# A helical minibinder on a DinB family protein

The binder covered a surface where a short helical stretch near the target's N-terminus met a helix near its C-terminus, a patch of aromatic rings and small residues bordered by charged side chains. The target was a DinB family protein from Lewinellaceae, and the binder was a 63-residue miniprotein.

Target sequence: MVVTDIHAQEYGAFYAGYLSRVPSPLTLSEALTTSGDMLLEYLYALDPEHADYAYAPDKWTIAQALQHLIDTERIFAYRSLRLGRRDSTPLPGFDQDEYAARADLTHRRFPEMIGEFAGIRQSTVTLFASFTEADLSFIGTASGYPISCRAMGFIIAGHTFHHQRIYVERYGHGKPANAGEENTEG

Starting binder: KVDLSDEQEIEAYLYSHIDKFKNAEEFLEFTRKFLEENGLDLEEENIKKMLAEQGKFFDSFFP

A model of the two together, with the target as the first chain:
Amino acid sequence: MVVTDIHAQEYGAFYAGYLSRVPSPLTLSEALTTSGDMLLEYLYALDPEHADYAYAPDKWTIAQALQHLIDTERIFAYRSLRLGRRDSTPLPGFDQDEYAARADLTHRRFPEMIGEFAGIRQSTVTLFASFTEADLSFIGTASGYPISCRAMGFIIAGHTFHHQRIYVERYGHGKPANAGEENTEG
Amino acid sequence: KVDLSDEQEIEAYLYSHIDKFKNAEEFLEFTRKFLEENGLDLEEENIKKMLAEQGKFFDSFFP
């Protein structure tokens, strides 16, 4: 199945922006694998000294954005498991800004965080490979909105594609970051 | 292509274009223009309410 098979009734409308980031030829498995591989390629090429860089005072650092991706995927994979088991229990939302504020990254090494992302993505890929078509089509509720198991999988991929694009466009990719050049007083 | 009697389909269509805009203001102007061009009065009120509730989403989505 491909992202264009997902109907608007299967997700909260604001997720459509993440779904639009998924290339339409990709199957669900390909979308999860490709988005993960593209993010890992960026992260492995990144100068580790840039982990605490942010392109503006009110924006996450590179490390904080990675922690957000990890936290979000853990929650979305949990939702995907419950949906894939045809569990109709309404699932709570979470406050991503509160989670980011509570995450104490002073105890985290950036290479270990990259390894954590790689591990959870592999787990996500395996989880979705285990679902039948009927499991994938089940629609439950999360944060007060409808959500299908298959939509959740494409949203995981699209969310990763979105952040990978921001990493490349705003934080720098494949060349020296402009940290401190024009933003020292900002 | 979009079922104009279906609010969820309209909202999903609008959000699927959000990447084309540099900020929330441009996206909301696109939204308002779409609704006006299609004569969507009651659905516009509901969409405005939902978009207002997503203010934090806009702040985190746009670079």
């Amino acid at each position: 199945m491909v992202v264009t098979d997902i109907h608007a009734q299967e997700y909260g409308a604001f997720y459509a922006g993440y779904l639009s980031r998924v290339p339409s030829p990709l199957t669900l498995s390909e979308a999860l694998t490709t988005s993960g591989d593209m993010l890992l390629e960026y992260l492995y090429a990144l100068d580790p000294e840039h982990a605490d860089y942010a392109y503006a005072p009110d924006k996450w650092t590179i490390a904080q954005a990675l922690q957000h991706l990890i936290d979000t995927e853990r929650i979305f994979a949990y939702r995907s498991l419950r949906l894939g088991r045809r569990d109709s229990t309404p699932l709570p939302g979470f406050d991503q800004d509160e989670y980011a504020a509570r995450a104490d990254l002073t105890h985290r090494r950036f290479p270990e965080m990259i390894g954590e992302f790689a591990g959870i993505r592999q787990s996500t890929v395996t989880l979705f490979a285990s679902f039948t078509e009927a499991d994938l089509s089940f629609i439950g509720t999360a944060s007060g909105y409808p959500i299908s198991c298959r939509a959740m999988g494409f949203i995981i991929a699209g969310h990763t594609f979105h952040h990978q694009r921001i990493y490349v466009e705003r934080y720098g990719h494949g060349k020296p970051a402009n940290a401190g050049e024009e933003n020292t007083e900002g | 292509k979009v079922d104009l009697s279906d609010e969820q389909e309209i909202e999903a269509y609008l959000y699927s274009h959000i990447d084309k805009f540099k900020n929330a203001e441009e996206f909301l102007e696109f939204t308002r223009k779409f609704l006006e061009e299609n004569g969507l009065d009651l659905e516009e009120e509901n969409i405005k309410k939902m978009l207002a509730e997503q203010g934090k989403f806009f702040d985190s989505f746009f670079p």

At the start, binder helix 1 lay along the target from A8 to R21, while helix 3 set F57 and F61 against the target's Y18. All structures and shifts in binding described here came from computation, not experiment. Each variant was built on the best design so far, called the baseline, and compared with it.

## Helix 1 and the target's N-terminal stretch

The first variant changed Q to M at position 8. This glutamine had hydrogen-bonded to the backbone of target A8 and Y11 and rested against A8 and Q9. In a word, the prediction was worse. Methionine kept only the contact with Q9, and its inability to replace the amide's hydrogen bonds probably explained the loss.

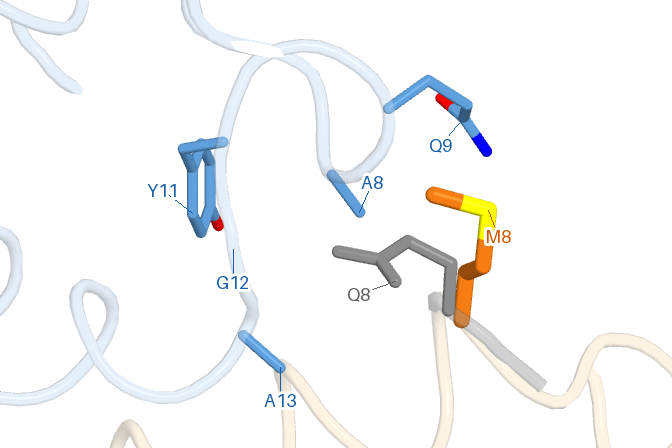
Q to M at position 8 beside target A8, Q9 and Y11, with the old side chain gray, the new one orange and target residues blue. Throughout, dashed lines are the polar contacts of just the one model drawn; the description keeps to bonds found in a majority of the models.

Next came Y to E at position 15, where the binder's ring had lain against target A13 and F14. Judged against the baseline, the predicted hold was far looser. No reliable bound arrangement emerged, plausibly because a carboxylate made a poor cover for this nonpolar patch.

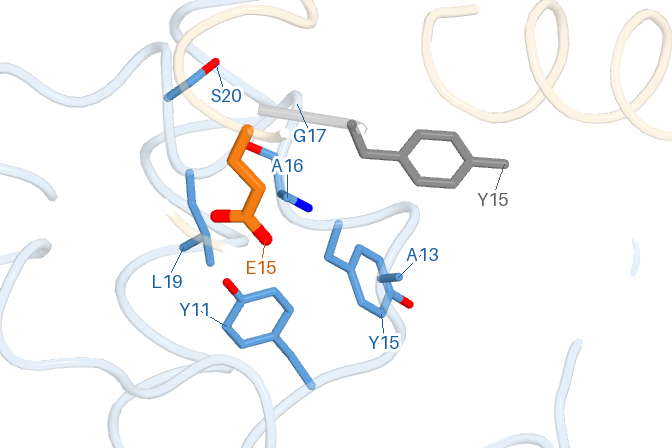
Y to E at position 15, overlaid on the earlier pose, near target A13 and A16.

The change of E to D at position 9 shortened a side chain that had only grazed target A8 and Q9. The complex was predicted to form much less readily, and its geometry became uncertain. Such faint contacts could not account for this, although aspartate's weaker preference for helices may have contributed.

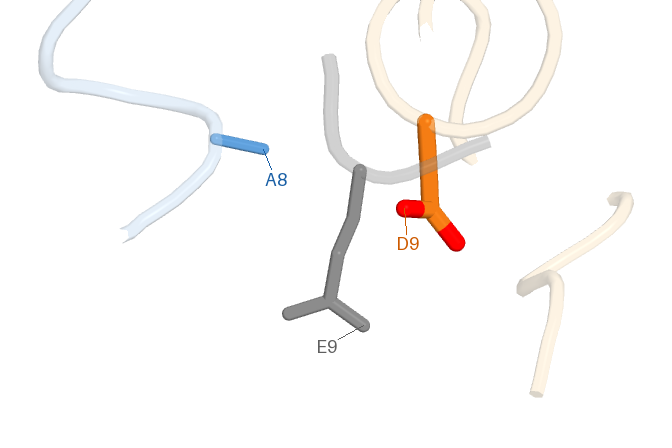
E to D at position 9 near target A8.

## The C-terminal tail and the face of helix 1

P to F at position 63 replaced the binder's terminal residue, which had leaned on target R170. In the model, the target was engaged about as well as by the baseline. The new ring met target W60, H68 and H163, its backbone hydrogen-bonded to Y55, and binder F62 settled against H162 and R170. Helix 3, however, lost its Q54 hydrogen bond to target Y145, its K56 salt bridge to D95 and its F57 contact with Y18. Gains and losses apparently cancelled, and proline was retained.

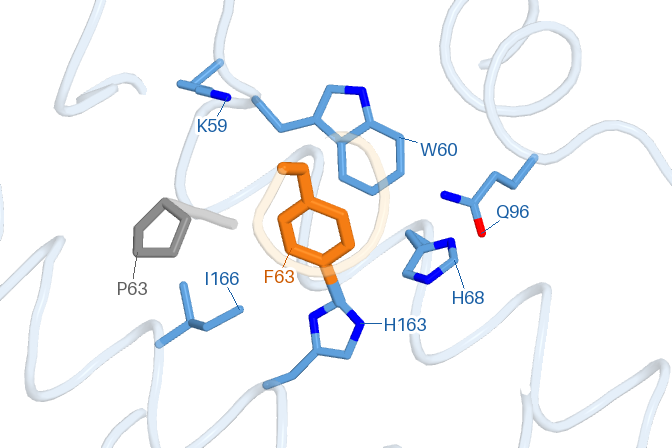
P to F at position 63, with the old binder overlaid on the new pose, among target W60, H68 and H163.

S to T at position 16 added a methyl group to a serine that had brushed target A16, G17 and S20. This was predicted to give an inferior binder. Its placement was unreliable, perhaps because a branched side chain fitted poorly so close to the target's helix.

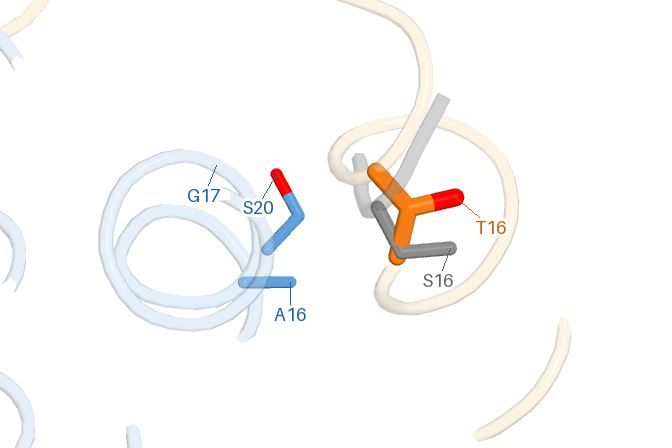
S to T at position 16 facing target A16, G17 and S20.

E to A at position 9 trimmed the glutamate that had skimmed target A8 and Q9. Predicted binding dropped. Alanine still grazed A8, so the contacts explained little. Because alanine favors helices, helix preference alone could not be the reason for glutamate's advantage.

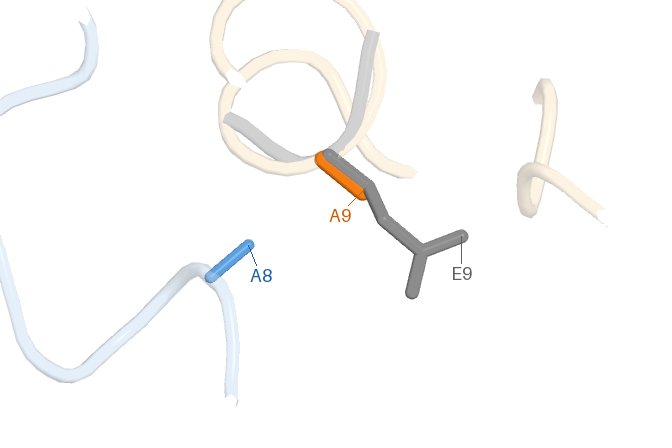
E to A at position 9 near target A8.

P to Y at position 63 put a phenol where proline had touched target R170. The computed verdict was worse, and no dependable pose was found. Since phenylalanine had been tolerated, the added hydroxyl may have been hard to accommodate.

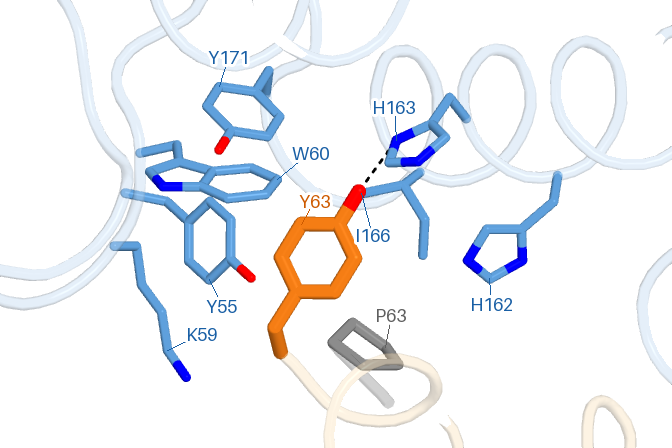
P to Y at position 63 near target W60, H163 and I166.

## Helix 3 and the start of helix 1

K to Q at position 56 removed the binder's salt bridge to target D95. The modelled grip was essentially neither firmer nor looser. Glutamine lay against D95 and hydrogen-bonded to the backbone of Q96, suggesting that a neutral polar contact could stand in for the ion pair. Lysine stayed in the baseline.

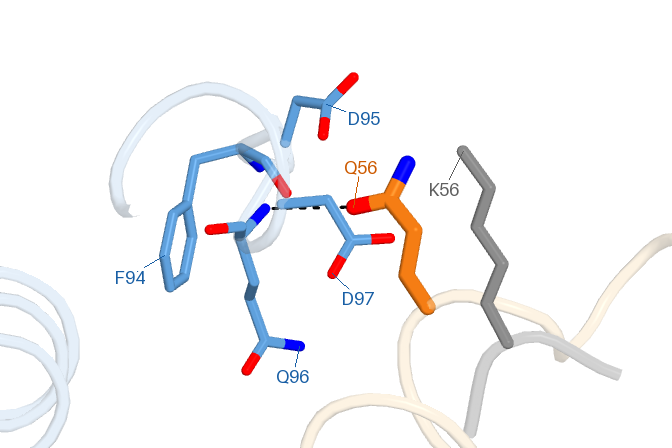
K to Q at position 56 beside target D95 and Q96.

A to R at position 12 enlarged a residue that had nestled against target A8 and Y11. The complex was expected to form less readily. The binder had no convincing placement, probably because a long, charged chain could not use a space suited to a methyl group.

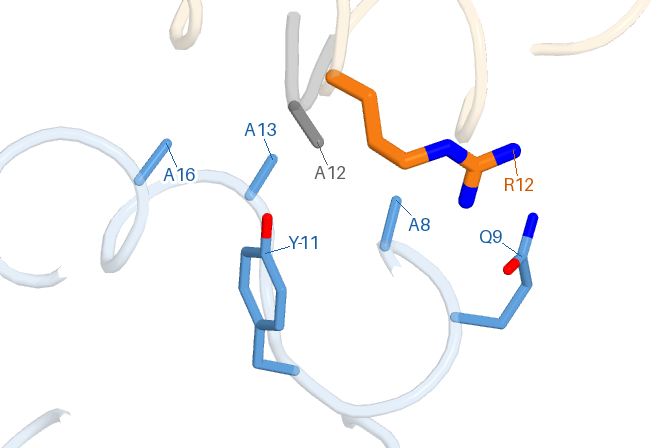
A to R at position 12 near target A8 and Y11.

E to Y at position 9 introduced a ring at the glutamate's marginal contact with target A8 and Q9. The predicted engagement was far poorer than the baseline's, with no trustworthy pose. Shorter, smaller and aromatic replacements had now all lost to glutamate, for reasons the contacts did not reveal.

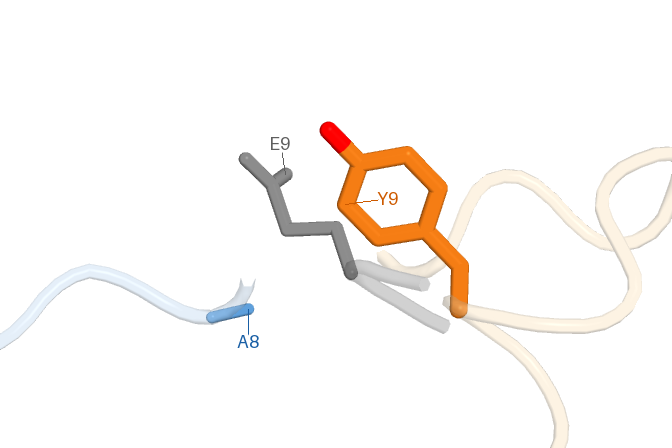
E to Y at position 9 near target A8.

Q to E at position 8 exchanged the amide that had bonded to the backbone of target A8 and Y11 for a carboxylate. The result was an inferior predicted binder whose position was uncertain. Glutamate has glutamine's shape but, like methionine, lacks a side-chain hydrogen-bond donor, which suggested that donation mattered here.

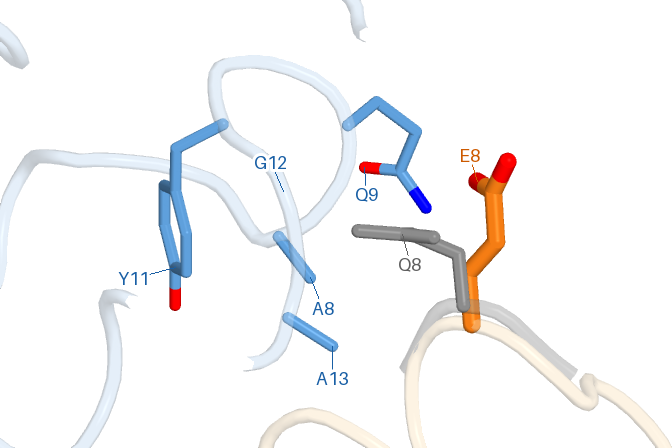
Q to E at position 8 beside target A8, Q9 and Y11.

## Positions 19 and 62

D to S at position 19 altered a helix 1 residue that had lain against target R21 and formed salt bridges with R21 and R165. Predicted binding rose, and this variant became the baseline. Serine made only glancing contact with S20 and R21, so no new interaction explained the gain. Exposed salt bridges often barely repay the cost of shedding water, and a small neutral residue may have sat more easily here.

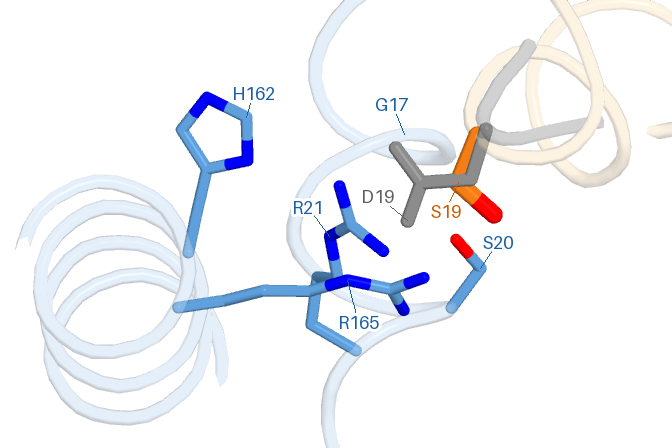
D to S at position 19 near target S20, R21 and R165.

S to Y at position 19 then enlarged that serine, with its light touch on target S20 and R21. Put briefly, the prediction was far worse. No credible pose remained, consistent with a site that preferred a small side chain.

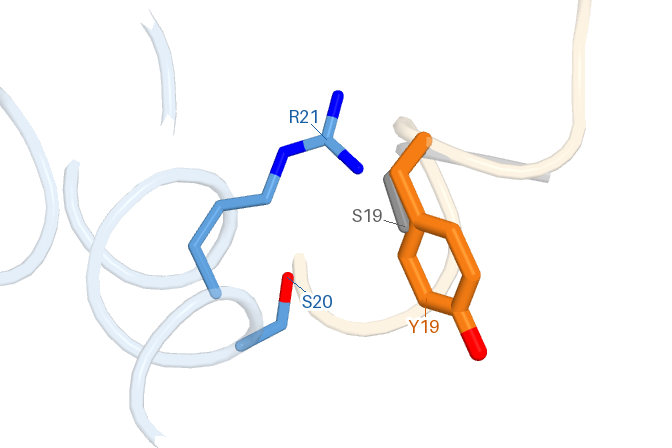
S to Y at position 19, overlaid on the earlier pose, near target S20 and R21.

F to Y at position 62 added a hydroxyl to a tail residue that had scarcely reached target K59. Against the baseline, the predicted hold was far firmer, and the change was carried forward alongside S19. Tyrosine lay against target H162, I166 and R170, and its backbone hydrogen-bonded to K59. Binder P63 moved from R170 to W60 and H163, the backbone of binder S60 bonded to Q96, and the K56 salt bridge to D95 disappeared. The gain probably came from this reseating of the whole tail, with a polar-tipped ring suiting the partly charged surface.

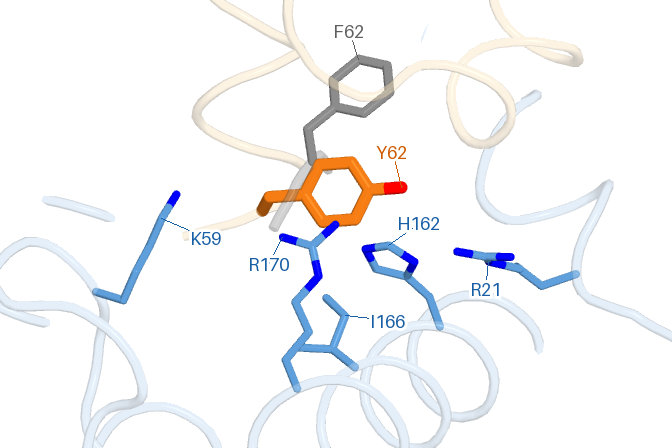
F to Y at position 62 among target K59, H162, I166 and R170.

## The middle of helix 1 and the terminal residue

S to N at position 16 replaced a serine that now rested on target A16. The complex was predicted to form far less readily, and no pose could be trusted. As with threonine, a side chain larger than serine seemed to lack room.

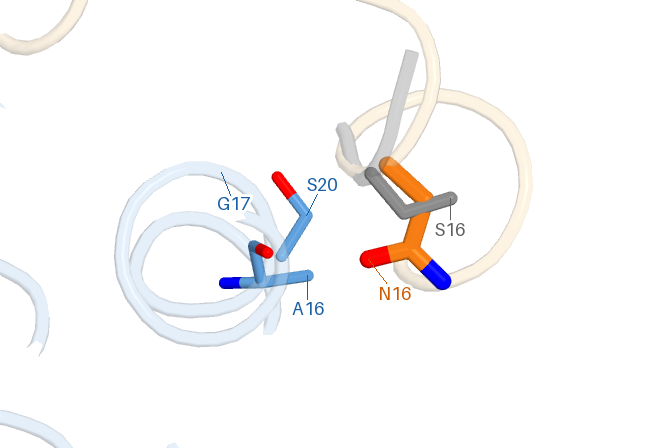
S to N at position 16, overlaid on the earlier pose, facing target A16, G17 and S20.

P to K at position 63 replaced the proline now seated on target W60 and H163. The modelled engagement was much weaker than the baseline's. Lysine still touched W60 and gained a salt bridge to D97, but the H163 contact was gone, as was the backbone bond from binder S60 to target Q96. The ion pair apparently could not make up for a less well seated tail.

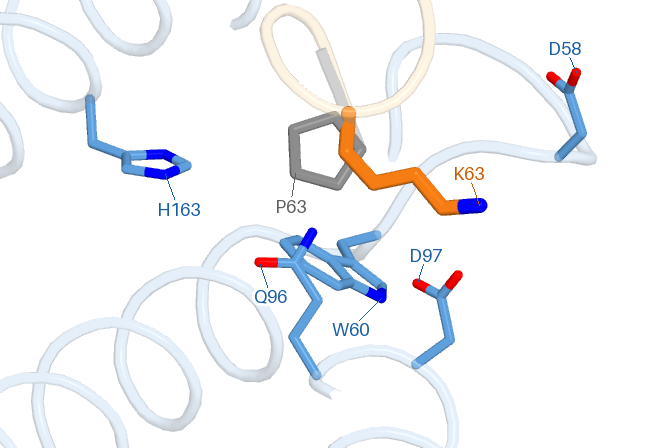
P to K at position 63 near target W60, D97 and H163.

Y to R at position 15 removed the ring covering target A13 and F14. This made a greatly inferior binder in the prediction, without a reliable pose. Both charges had now fared badly here, pointing to a need for nonpolar, probably aromatic, contact.

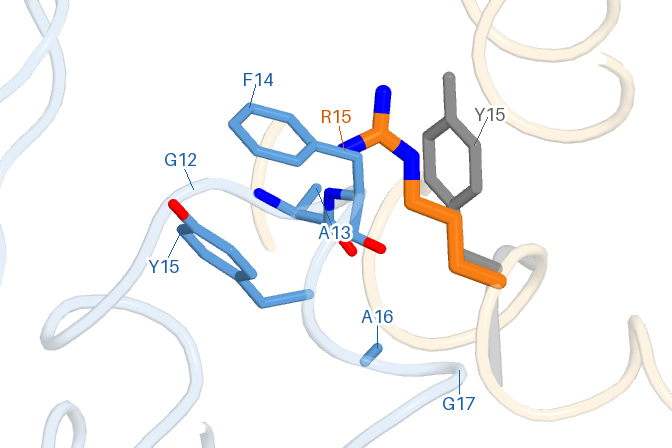
Y to R at position 15, overlaid on the earlier pose, near target A13 and F14.

P to N at position 63 put an amide in place of the ring touching target W60 and H163. Computed binding dropped steeply. The asparagine backbone bonded to target Y55, binder K56 regained its salt bridge to D95, and binder S60 traded its backbone bond to Q96 for another hydrogen bond to that residue. Binder Y62, however, lost its bond to K59 and its contact with H162. Proline's rigidity had probably helped hold its neighbor in place.

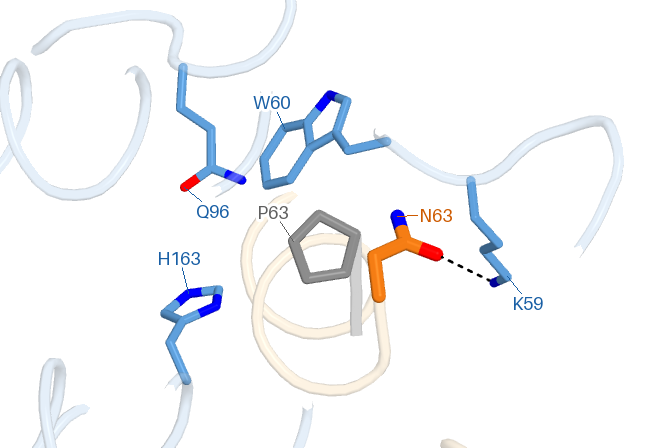
P to N at position 63 near target K59, W60 and H163.

## What the surface asked of a binder

The best design carried two changes, D to S at position 19 and F to Y at position 62. It had a confidently modelled interface and was predicted to bind far better than the starting design.

Final binder: KVDLSDEQEIEAYLYSHISKFKNAEEFLEFTRKFLEENGLDLEEENIKKMLAEQGKFFDSFYP

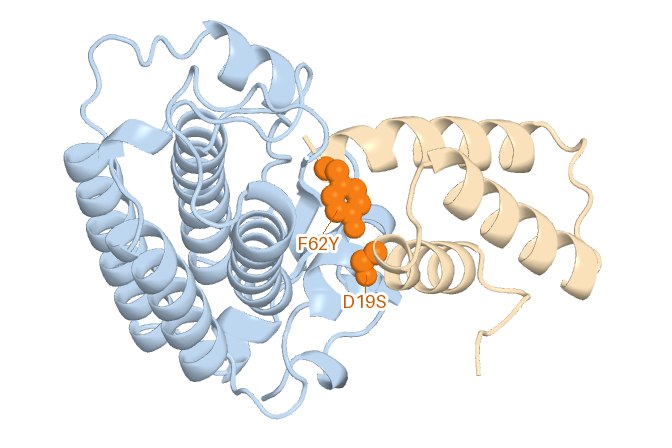
The final complex, with the target pale blue, the binder pale orange and side chains that differ from the start as orange spheres.

On binder helix 1, the predictions favored a hydrogen-bond donor at position 8 for the target's backbone, an aromatic ring at 15 over target A13 and F14, and small residues at 12, 16 and 19. Glutamate was preferred at 9 despite its slight contact. On helix 3, F57 and F61 covered target Y18 and its neighbors, although neither was varied. In the tail, the predictions favored tyrosine at 62 against target H162, I166 and R170, followed by proline against W60 and H163.

They argued against charge at 15, added bulk at the small helix 1 positions, and flexible polar residues at 63. Salt bridges seemed dispensable, since close fit and hydrogen bonds to the target's backbone carried the modelled interface.